# Shaping a minibinder against a Rhodobacterales protein

The target is an NADH:ubiquinone oxidoreductase intermediate-associated protein 30 domain-containing protein from Rhodobacterales: MRFLKKTLLTTLFFIQLAGIATAEQTVFENFSNEADQRWSYIADGVMGGISDGQAVFERLEDKDVVRLTGEVSTKNNGGFIQVRRLLPSGLPINTTGLELDVKGNGEPYYVFIRTAEMNRPWYYYKARFDTGSDWQTVAISLDNFERSHAHLKDKIKPSEIISIGIFAYGSDYQADITVNEIRLF

The starting minibinder has 63 residues: NEDDMTEEQKEKLEKFMNKVYDKFKEKQPGKSPLTKEALKEIARLFRAYIKKHGLNPHLLFLI

Backbone model:
Amino acid sequence: MRFLKKTLLTTLFFIQLAGIATAEQTVFENFSNEADQRWSYIADGVMGGISDGQAVFERLEDKDVVRLTGEVSTKNNGGFIQVRRLLPSGLPINTTGLELDVKGNGEPYYVFIRTAEMNRPWYYYKARFDTGSDWQTVAISLDNFERSHAHLKDKIKPSEIISIGIFAYGSDYQADITVNEIRLF
Amino acid sequence: NEDDMTEEQKEKLEKFMNKVYDKFKEKQPGKSPLTKEALKEIARLFRAYIKKHGLNPHLLFLI
């Protein structure tokens, strides 16, 4: 009887130890120094939309941030404002997802990804995340992105990523989202 | 929004969009990007098709 109890405790002990492994993280963007040269504000006006906003790179609460604000309008088949970074060399091959420190206004926002194989500007991967009014950390696996079209690959290869965008998208609303740090995991 | 289209309507819209985009790309020298003027005209043609067929997708160009 006492030996069976010791064996069960040893098994539970090994299971708990296996559960404390941590994933490595790399800072992709901290919005310091020249972030306004790495990221571009883009709105749906390039396609005849009327959404109107801005991206401001500033220091807030001892954090370097980008703040995306504006009015998103779906008129003229539009419906976005964004801030986007181009990636000339993709992400490291072992990347499994993105982690973002964000502060919003209770509205949803999106990460958009484009890959090198995309030969149309209307091809993308997107992932939705919710926001509150306080700082929060959002983790998004690359496996949780939705493809814009069924013929796109269902799995994102990190090394093939050519752009990452933070979007206010898809309906009529007031956008207000602040991003401090984006990490790879 | 895009949920109001049948699969056949989505296929026909994408075929139209690809055809129009390819015609504008054929006019560009080499591998040059489309101009803002070309993208505006492409978007106008997409909206005209959408209106004619009673569709309401979001058009999303990622530049």

The target site combines aromatic strand residues (F80, F112, F167, Y169) with loops carrying M47, N77 and R120 through Y124. The binder's helix 1 lies along target R120 to Y123, helix 2 meets target M47 and W122, and the C-terminal loop reaches across the strands.

All structures and outcomes here come from computer prediction, with nothing measured in a laboratory. Each mutant is made from the running best and compared with it.

## 1. K40L

Problem: What does K40L, removing a charge from helix 2, do?

Solution: The prediction hardly moves. Lysine only grazes target G45 and V46, whereas leucine rests against target M47, but this hydrophobic contact brings no net advantage. The starting design stays.

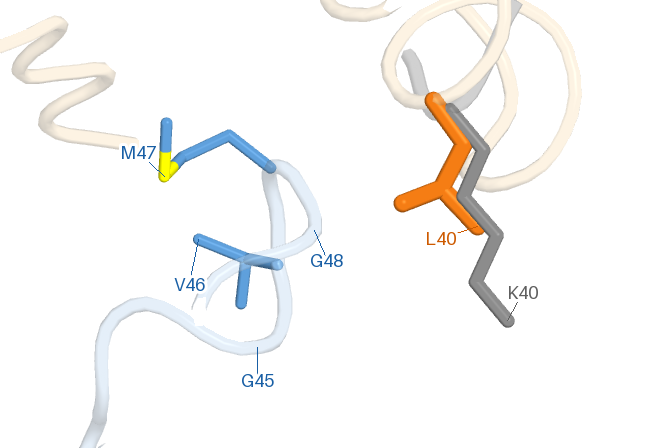
K40L is shown near target G45, V46 and M47, with the old side chain gray, the new one orange and target residues blue. The close-ups each come from a single predicted structure, whose polar contacts are dashed; the text counts only contacts that most of the models share.

## 2. H58I

Problem: How does H58I fare in the C-terminal loop?

Solution: It gives a predicted gain and becomes the running best. Histidine lies against target G170 alone, while isoleucine also covers target G78, G79 and Y169. A branched hydrocarbon plausibly suits this surface of glycine backbone and aromatic ring better than a polar imidazole.

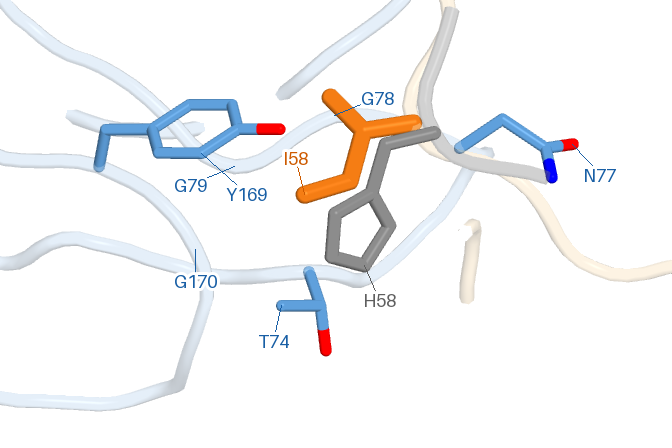
H58I is shown with target G78, G79, Y169 and G170.

## 3. E2Y

Problem: Does E2Y, near the N-terminus, make a difference?

Solution: Essentially none is predicted. A salt bridge to target K126 gives way to a hydrogen bond with target H149, perhaps an even trade. E2 stays.

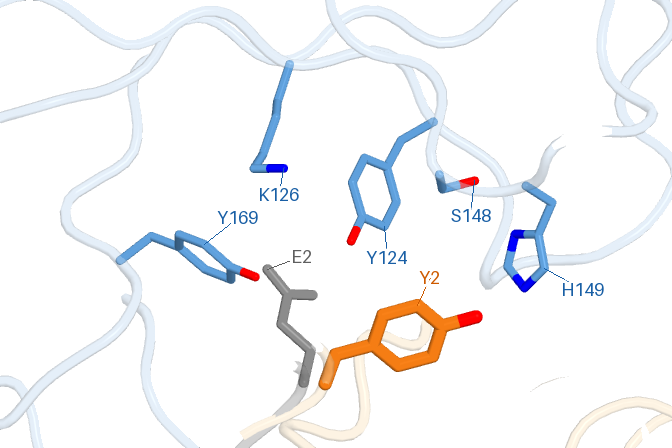
E2Y appears beside target K126 and H149.

## 4. E2D/I42R/L62F

Problem: What follows from E2D/I42R/L62F, altering both ends and helix 2?

Solution: A large predicted loss follows, and the binder cannot be placed reliably. Previously, E2 pairs with target K126, I42 meets target M47, and L62 nestles among target F80, R114, Y124 and F167. A charge beside methionine or a bulkier ring at 62 could interfere, but neither is tested alone.

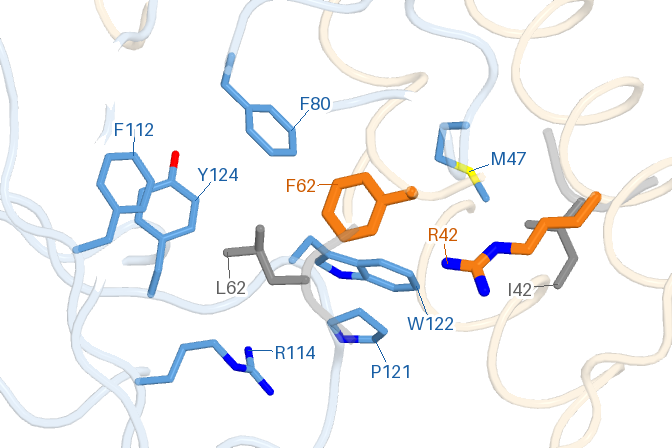
L62F and I42R are laid onto the earlier pose near target M47, F80, R114 and Y124.

## 5. I42L/F46G/I50V

Problem: How does the design respond to I42L/F46G/I50V, all in helix 2?

Solution: The result is a predicted loss. Glycine gives up the phenylalanine's contacts with target M47 and W122, valine scarcely reaches target N77, and residue 42 shifts from target M47 to W122. Thinner packing and glycine's low helix propensity are both plausible causes.

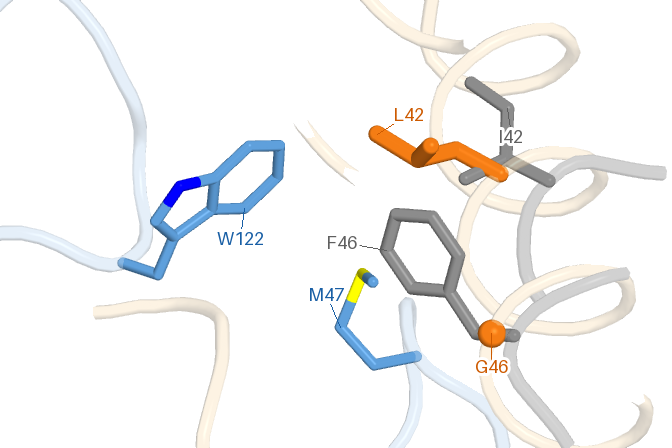
I42L and F46G are shown with target M47 and W122.

## 6. E2V

Problem: What happens when E2V puts a small hydrophobic residue near the N-terminus?

Solution: The prediction is about level, so E2 remains. Valine touches target T74 in place of the salt bridge to target K126, again suggesting that this bridge is dispensable.

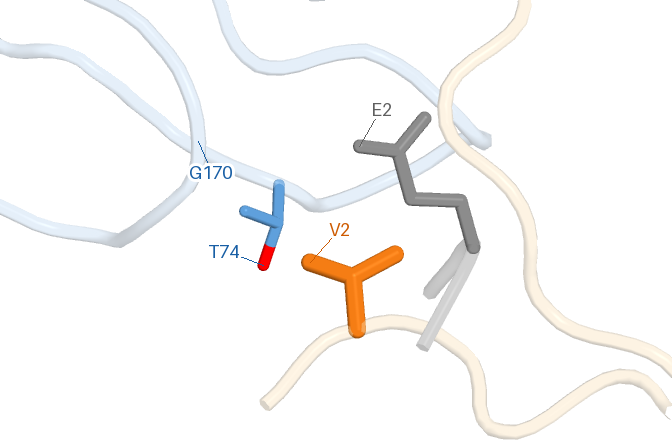
E2V is shown near target T74 and G170, with the old binder laid onto the new pose.

## 7. N56I/P57A/L62I

Problem: Where does N56I/P57A/L62I, entirely in the C-terminal loop, leave the design?

Solution: It suffers a large predicted loss. Residue 56 loses its hydrogen bond to target N77, although alanine keeps the backbone bond that P57 makes there. Residue 62 exchanges target F80 for F112 and stays bonded to target P121. The missing amide or the altered branching may matter.

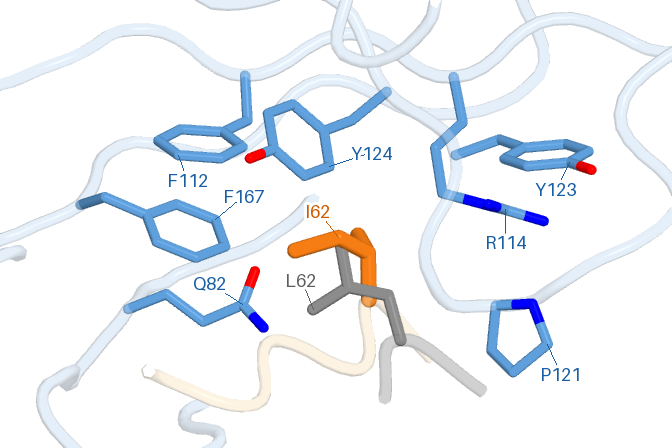
L62I appears among target F112, R114, P121, Y124 and F167.

## 8. L59P

Problem: What does a proline in that loop, L59P, bring?

Solution: It brings a predicted loss. Leucine lies against target M47 and N77 and shares a backbone hydrogen bond with the latter. Proline meets target G78, F80 and Y169 instead, and the bond disappears. Its constrained ring and missing amide hydrogen probably suit this backbone pairing poorly.

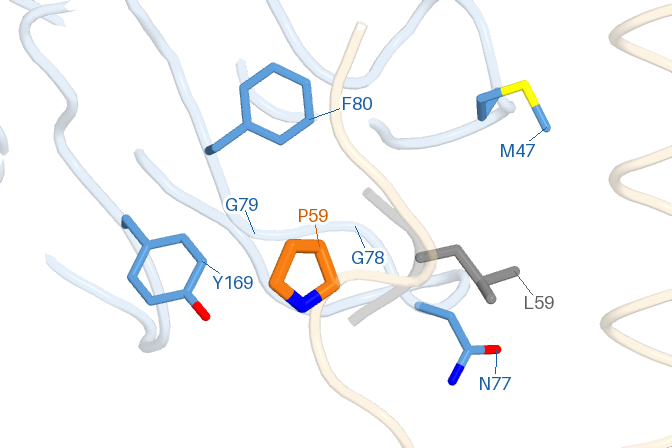
L59P is shown with target M47, N77, G78, F80 and Y169.

## 9. M17L/D22Q/L62I

Problem: How do the modest substitutions M17L/D22Q/L62I, in helix 1 and the C-terminal loop, add up?

Solution: They amount to a large predicted loss. Residue 17 still meets target W122, but glutamine drops the salt bridge to target R120. Residue 62 keeps only target R114, losing its aromatic neighbours and its backbone bond to target P121. L62I is again a suspect, though not isolated.

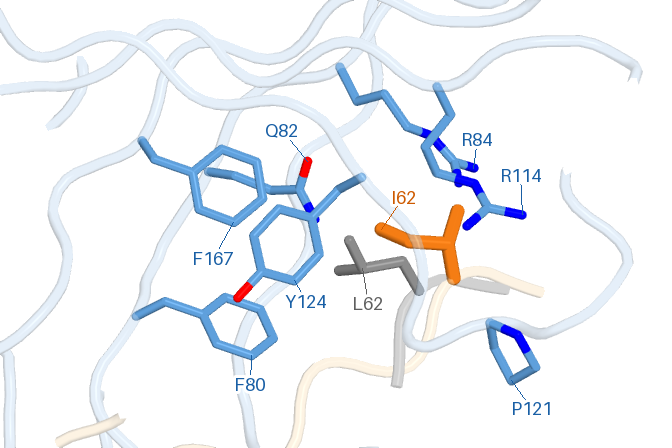
L62I is drawn with target F80, R114, P121, Y124 and F167.

## 10. R47T/P57Q/L60Y

Problem: What is the effect of R47T/P57Q/L60Y, in helix 2 and the following loop?

Solution: The predicted loss is large. Threonine lacks arginine's hydrogen bond to the backbone of target M47, while residue 57 keeps its backbone bond to target N77. Tyrosine retains leucine's partners and adds target F167, yet binder I42 and F46 lose target M47. A loosened helix 2 may outweigh the extra aromatic contact.

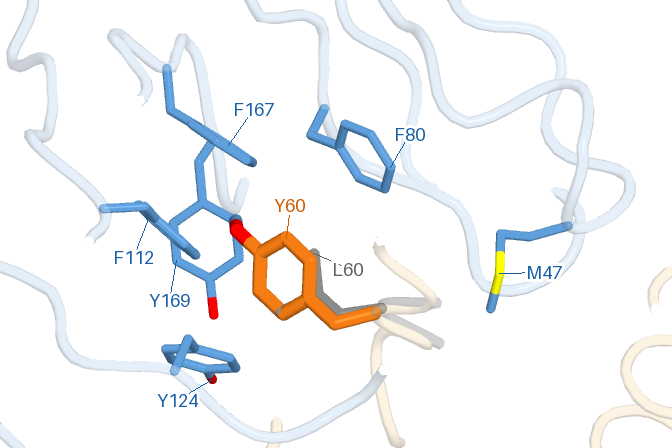
L60Y sits among target F80, F112, Y124, F167 and Y169.

## 11. D22I/I58A/I63V

Problem: What comes of D22I/I58A/I63V, in helix 1 and the C-terminal loop?

Solution: This is a large predicted loss, with no dependable bound arrangement to inspect. In the running best, D22 pairs with target R120, I58 covers the target's glycine patch, and I63 contacts target R84 and P121. Shrinking residue 58 may remove useful packing, but the blame cannot be assigned.

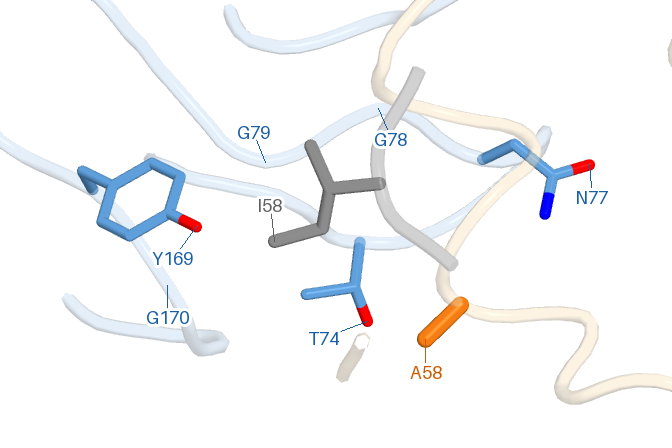
I58A is laid onto the earlier pose beside target G78, G79, Y169 and G170.

## 12. E14R/I42Y/P57E

Problem: How does E14R/I42Y/P57E, spanning both helices and the C-terminal loop, compare?

Solution: It shows a large predicted loss, and its placement is uncertain. Beforehand, E14 hydrogen-bonds to target Y123 and H151, I42 touches target M47, and the P57 backbone bonds to target N77. Charge reversal, added bulk or a more flexible loop could each contribute.

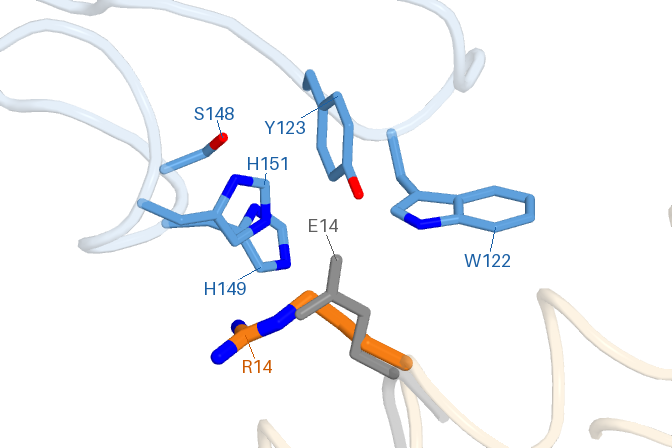
E14R is laid onto the earlier pose near target W122, Y123, H149 and H151.

## 13. E14D/L39I/L60I

Problem: What about E14D/L39I/L60I, spanning the same three regions?

Solution: A predicted gain makes this the running best. The shorter aspartate keeps hydrogen bonds to target Y123 and H151 and adds one to target W122. Meanwhile, residue 39 draws back from target V46, and residue 60 keeps target F80 and Y124 but loses F112 and Y169. The richer polar network may explain the gain, though no mutation is isolated. All three carry forward.

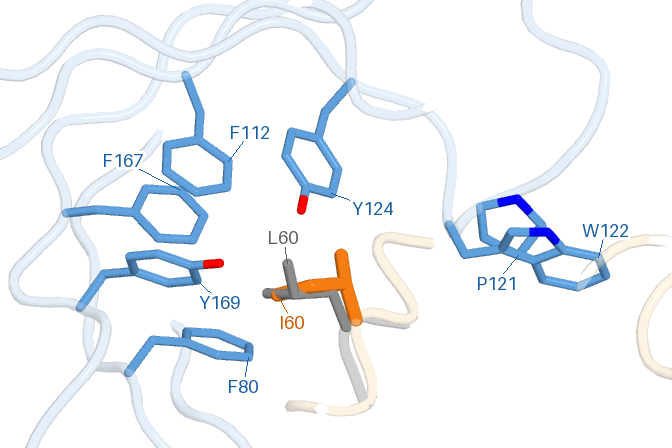
L60I is shown with target F80, F112, Y124 and Y169.

## 14. I50Q

Problem: What does a polar side chain in helix 2, I50Q, change?

Solution: It produces a predicted loss. Both residues lie against target N77, so the local contact does not explain it. Elsewhere, binder F46 loses target M47 and W122, and binder Y21 loses target P121, suggesting an indirect effect.

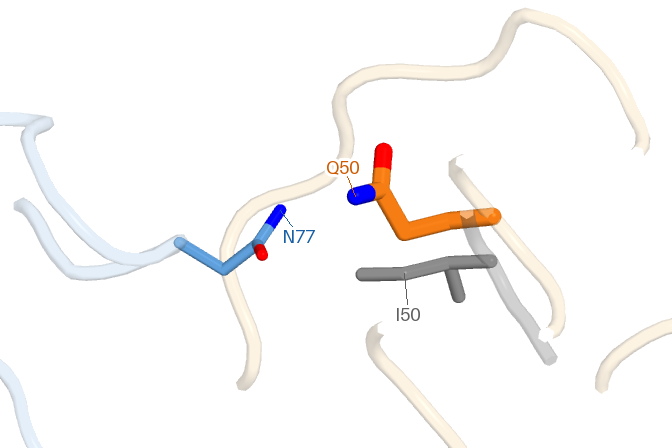
I50Q appears beside target N77.

## 15. D14E/F46L/L62W

Problem: How does D14E/F46L/L62W fare, restoring glutamate, removing one aromatic residue and adding another?

Solution: The balance is a predicted loss. Glutamate keeps aspartate's partners, including target W122, so that bond is not unique to aspartate. Leucine loses target W122 and only brushes target M47. Tryptophan trades target F80 for R84, F112 and Y124, but its wider reach may not compensate for weaker helix packing.

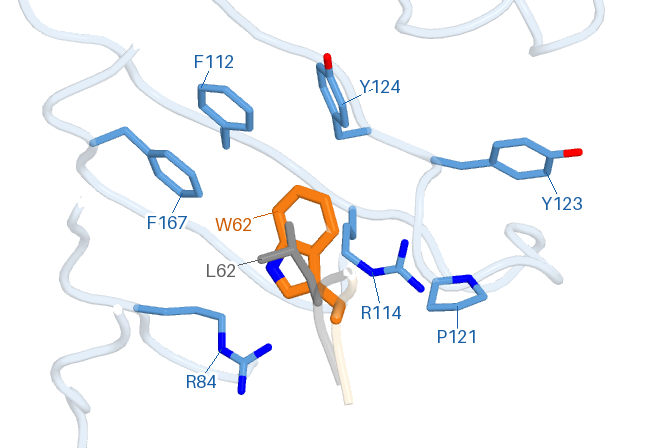
L62W is drawn among target R84, F112, R114, Y124 and F167.

## 16. N18T/D22V/I60L

Problem: What results from N18T/D22V/I60L, altering helix 1 and restoring a loop leucine?

Solution: It is roughly a predicted tie, and the running best stands. Threonine keeps a hydrogen bond to target R120 but loses target Y123, valine forfeits the salt bridge to target R120, and leucine adds target F112 and F167. Either these changes offset one another or each matters little.

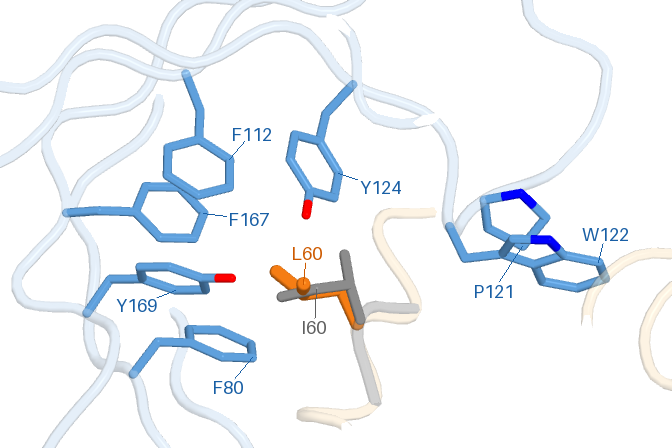
I60L is shown with target F80, F112, Y124 and F167.

## 17. N18S

Problem: Does shortening a helix 1 side chain with N18S matter?

Solution: Little change is predicted, and N18 stays. Serine still hydrogen-bonds to target R120 but gives up packing there and the bond to target Y123. A small polar group seems sufficient.

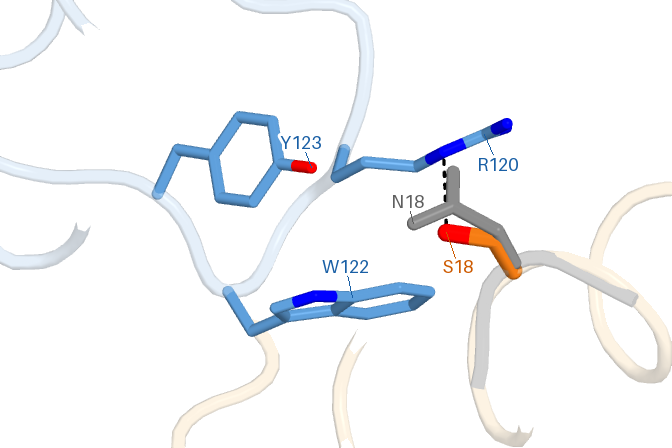
N18S appears near target R120, W122 and Y123.

## 18. D14N/F46V/I58T

Problem: What does D14N/F46V/I58T do across the helices and C-terminal loop?

Solution: It leads to a predicted loss. Asparagine loses the hydrogen bond to target H151, and valine has no stable contact where phenylalanine meets target M47 and W122. Threonine keeps target Y169 but leaves the neighbouring glycines. Any of these could contribute.

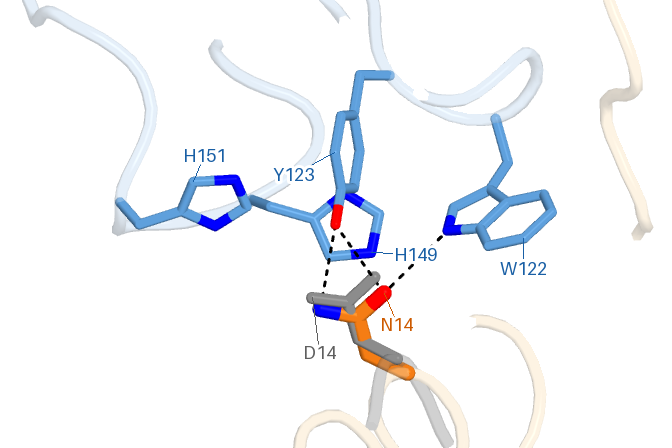
D14N is shown with target W122, Y123, H149 and H151.

## The resulting design

Mutant 13 is the overall best, carrying E14D/L39I/H58I/L60I for a large predicted gain over the start: NEDDMTEEQKEKLDKFMNKVYDKFKEKQPGKSPLTKEAIKEIARLFRAYIKKHGLNPILIFLI

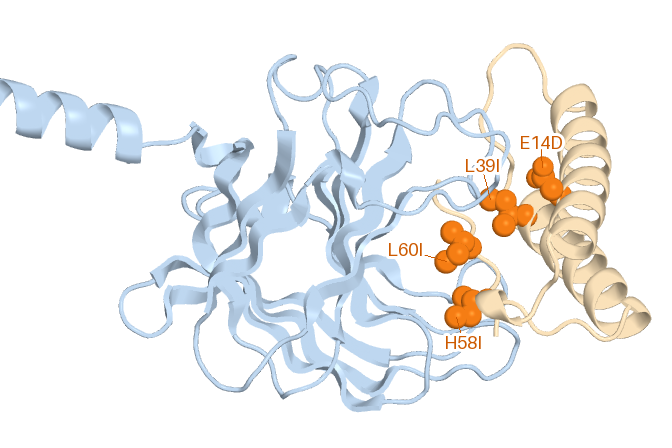
The whole complex shows the target in pale blue and the binder in pale orange, with E14D/L39I/H58I/L60I as orange spheres.

## What this target wants

The predictions favor a hydrophobic C-terminal loop held by backbone hydrogen bonds to target N77, P121 and R84. The clearest evidence supports isoleucine at binder 58, over the target's glycine patch, and leucine over proline at 59. Against the target's aromatic residues, binder 60 appears to accept leucine or isoleucine, while every replacement of L62 accompanies a predicted loss, always alongside other mutations.

On the binder's helices, the favored pattern is an acid at 14 facing target Y123 and H151, phenylalanine at 46 spanning target M47 and W122, and isoleucine at 50. Binder Y21 and F61 also lie against target P121 and W122, but are never varied. Binder 2 and 40 tolerate the substitutions tried, and 18 accepts a smaller polar residue.

The predictions argue directly against proline at 59 and glutamine at 50. Less certainly, since the evidence comes from combined mutations, they discourage shrinking 46 or 58, removing the negative charge at 14, and replacing I42, P57 or L62.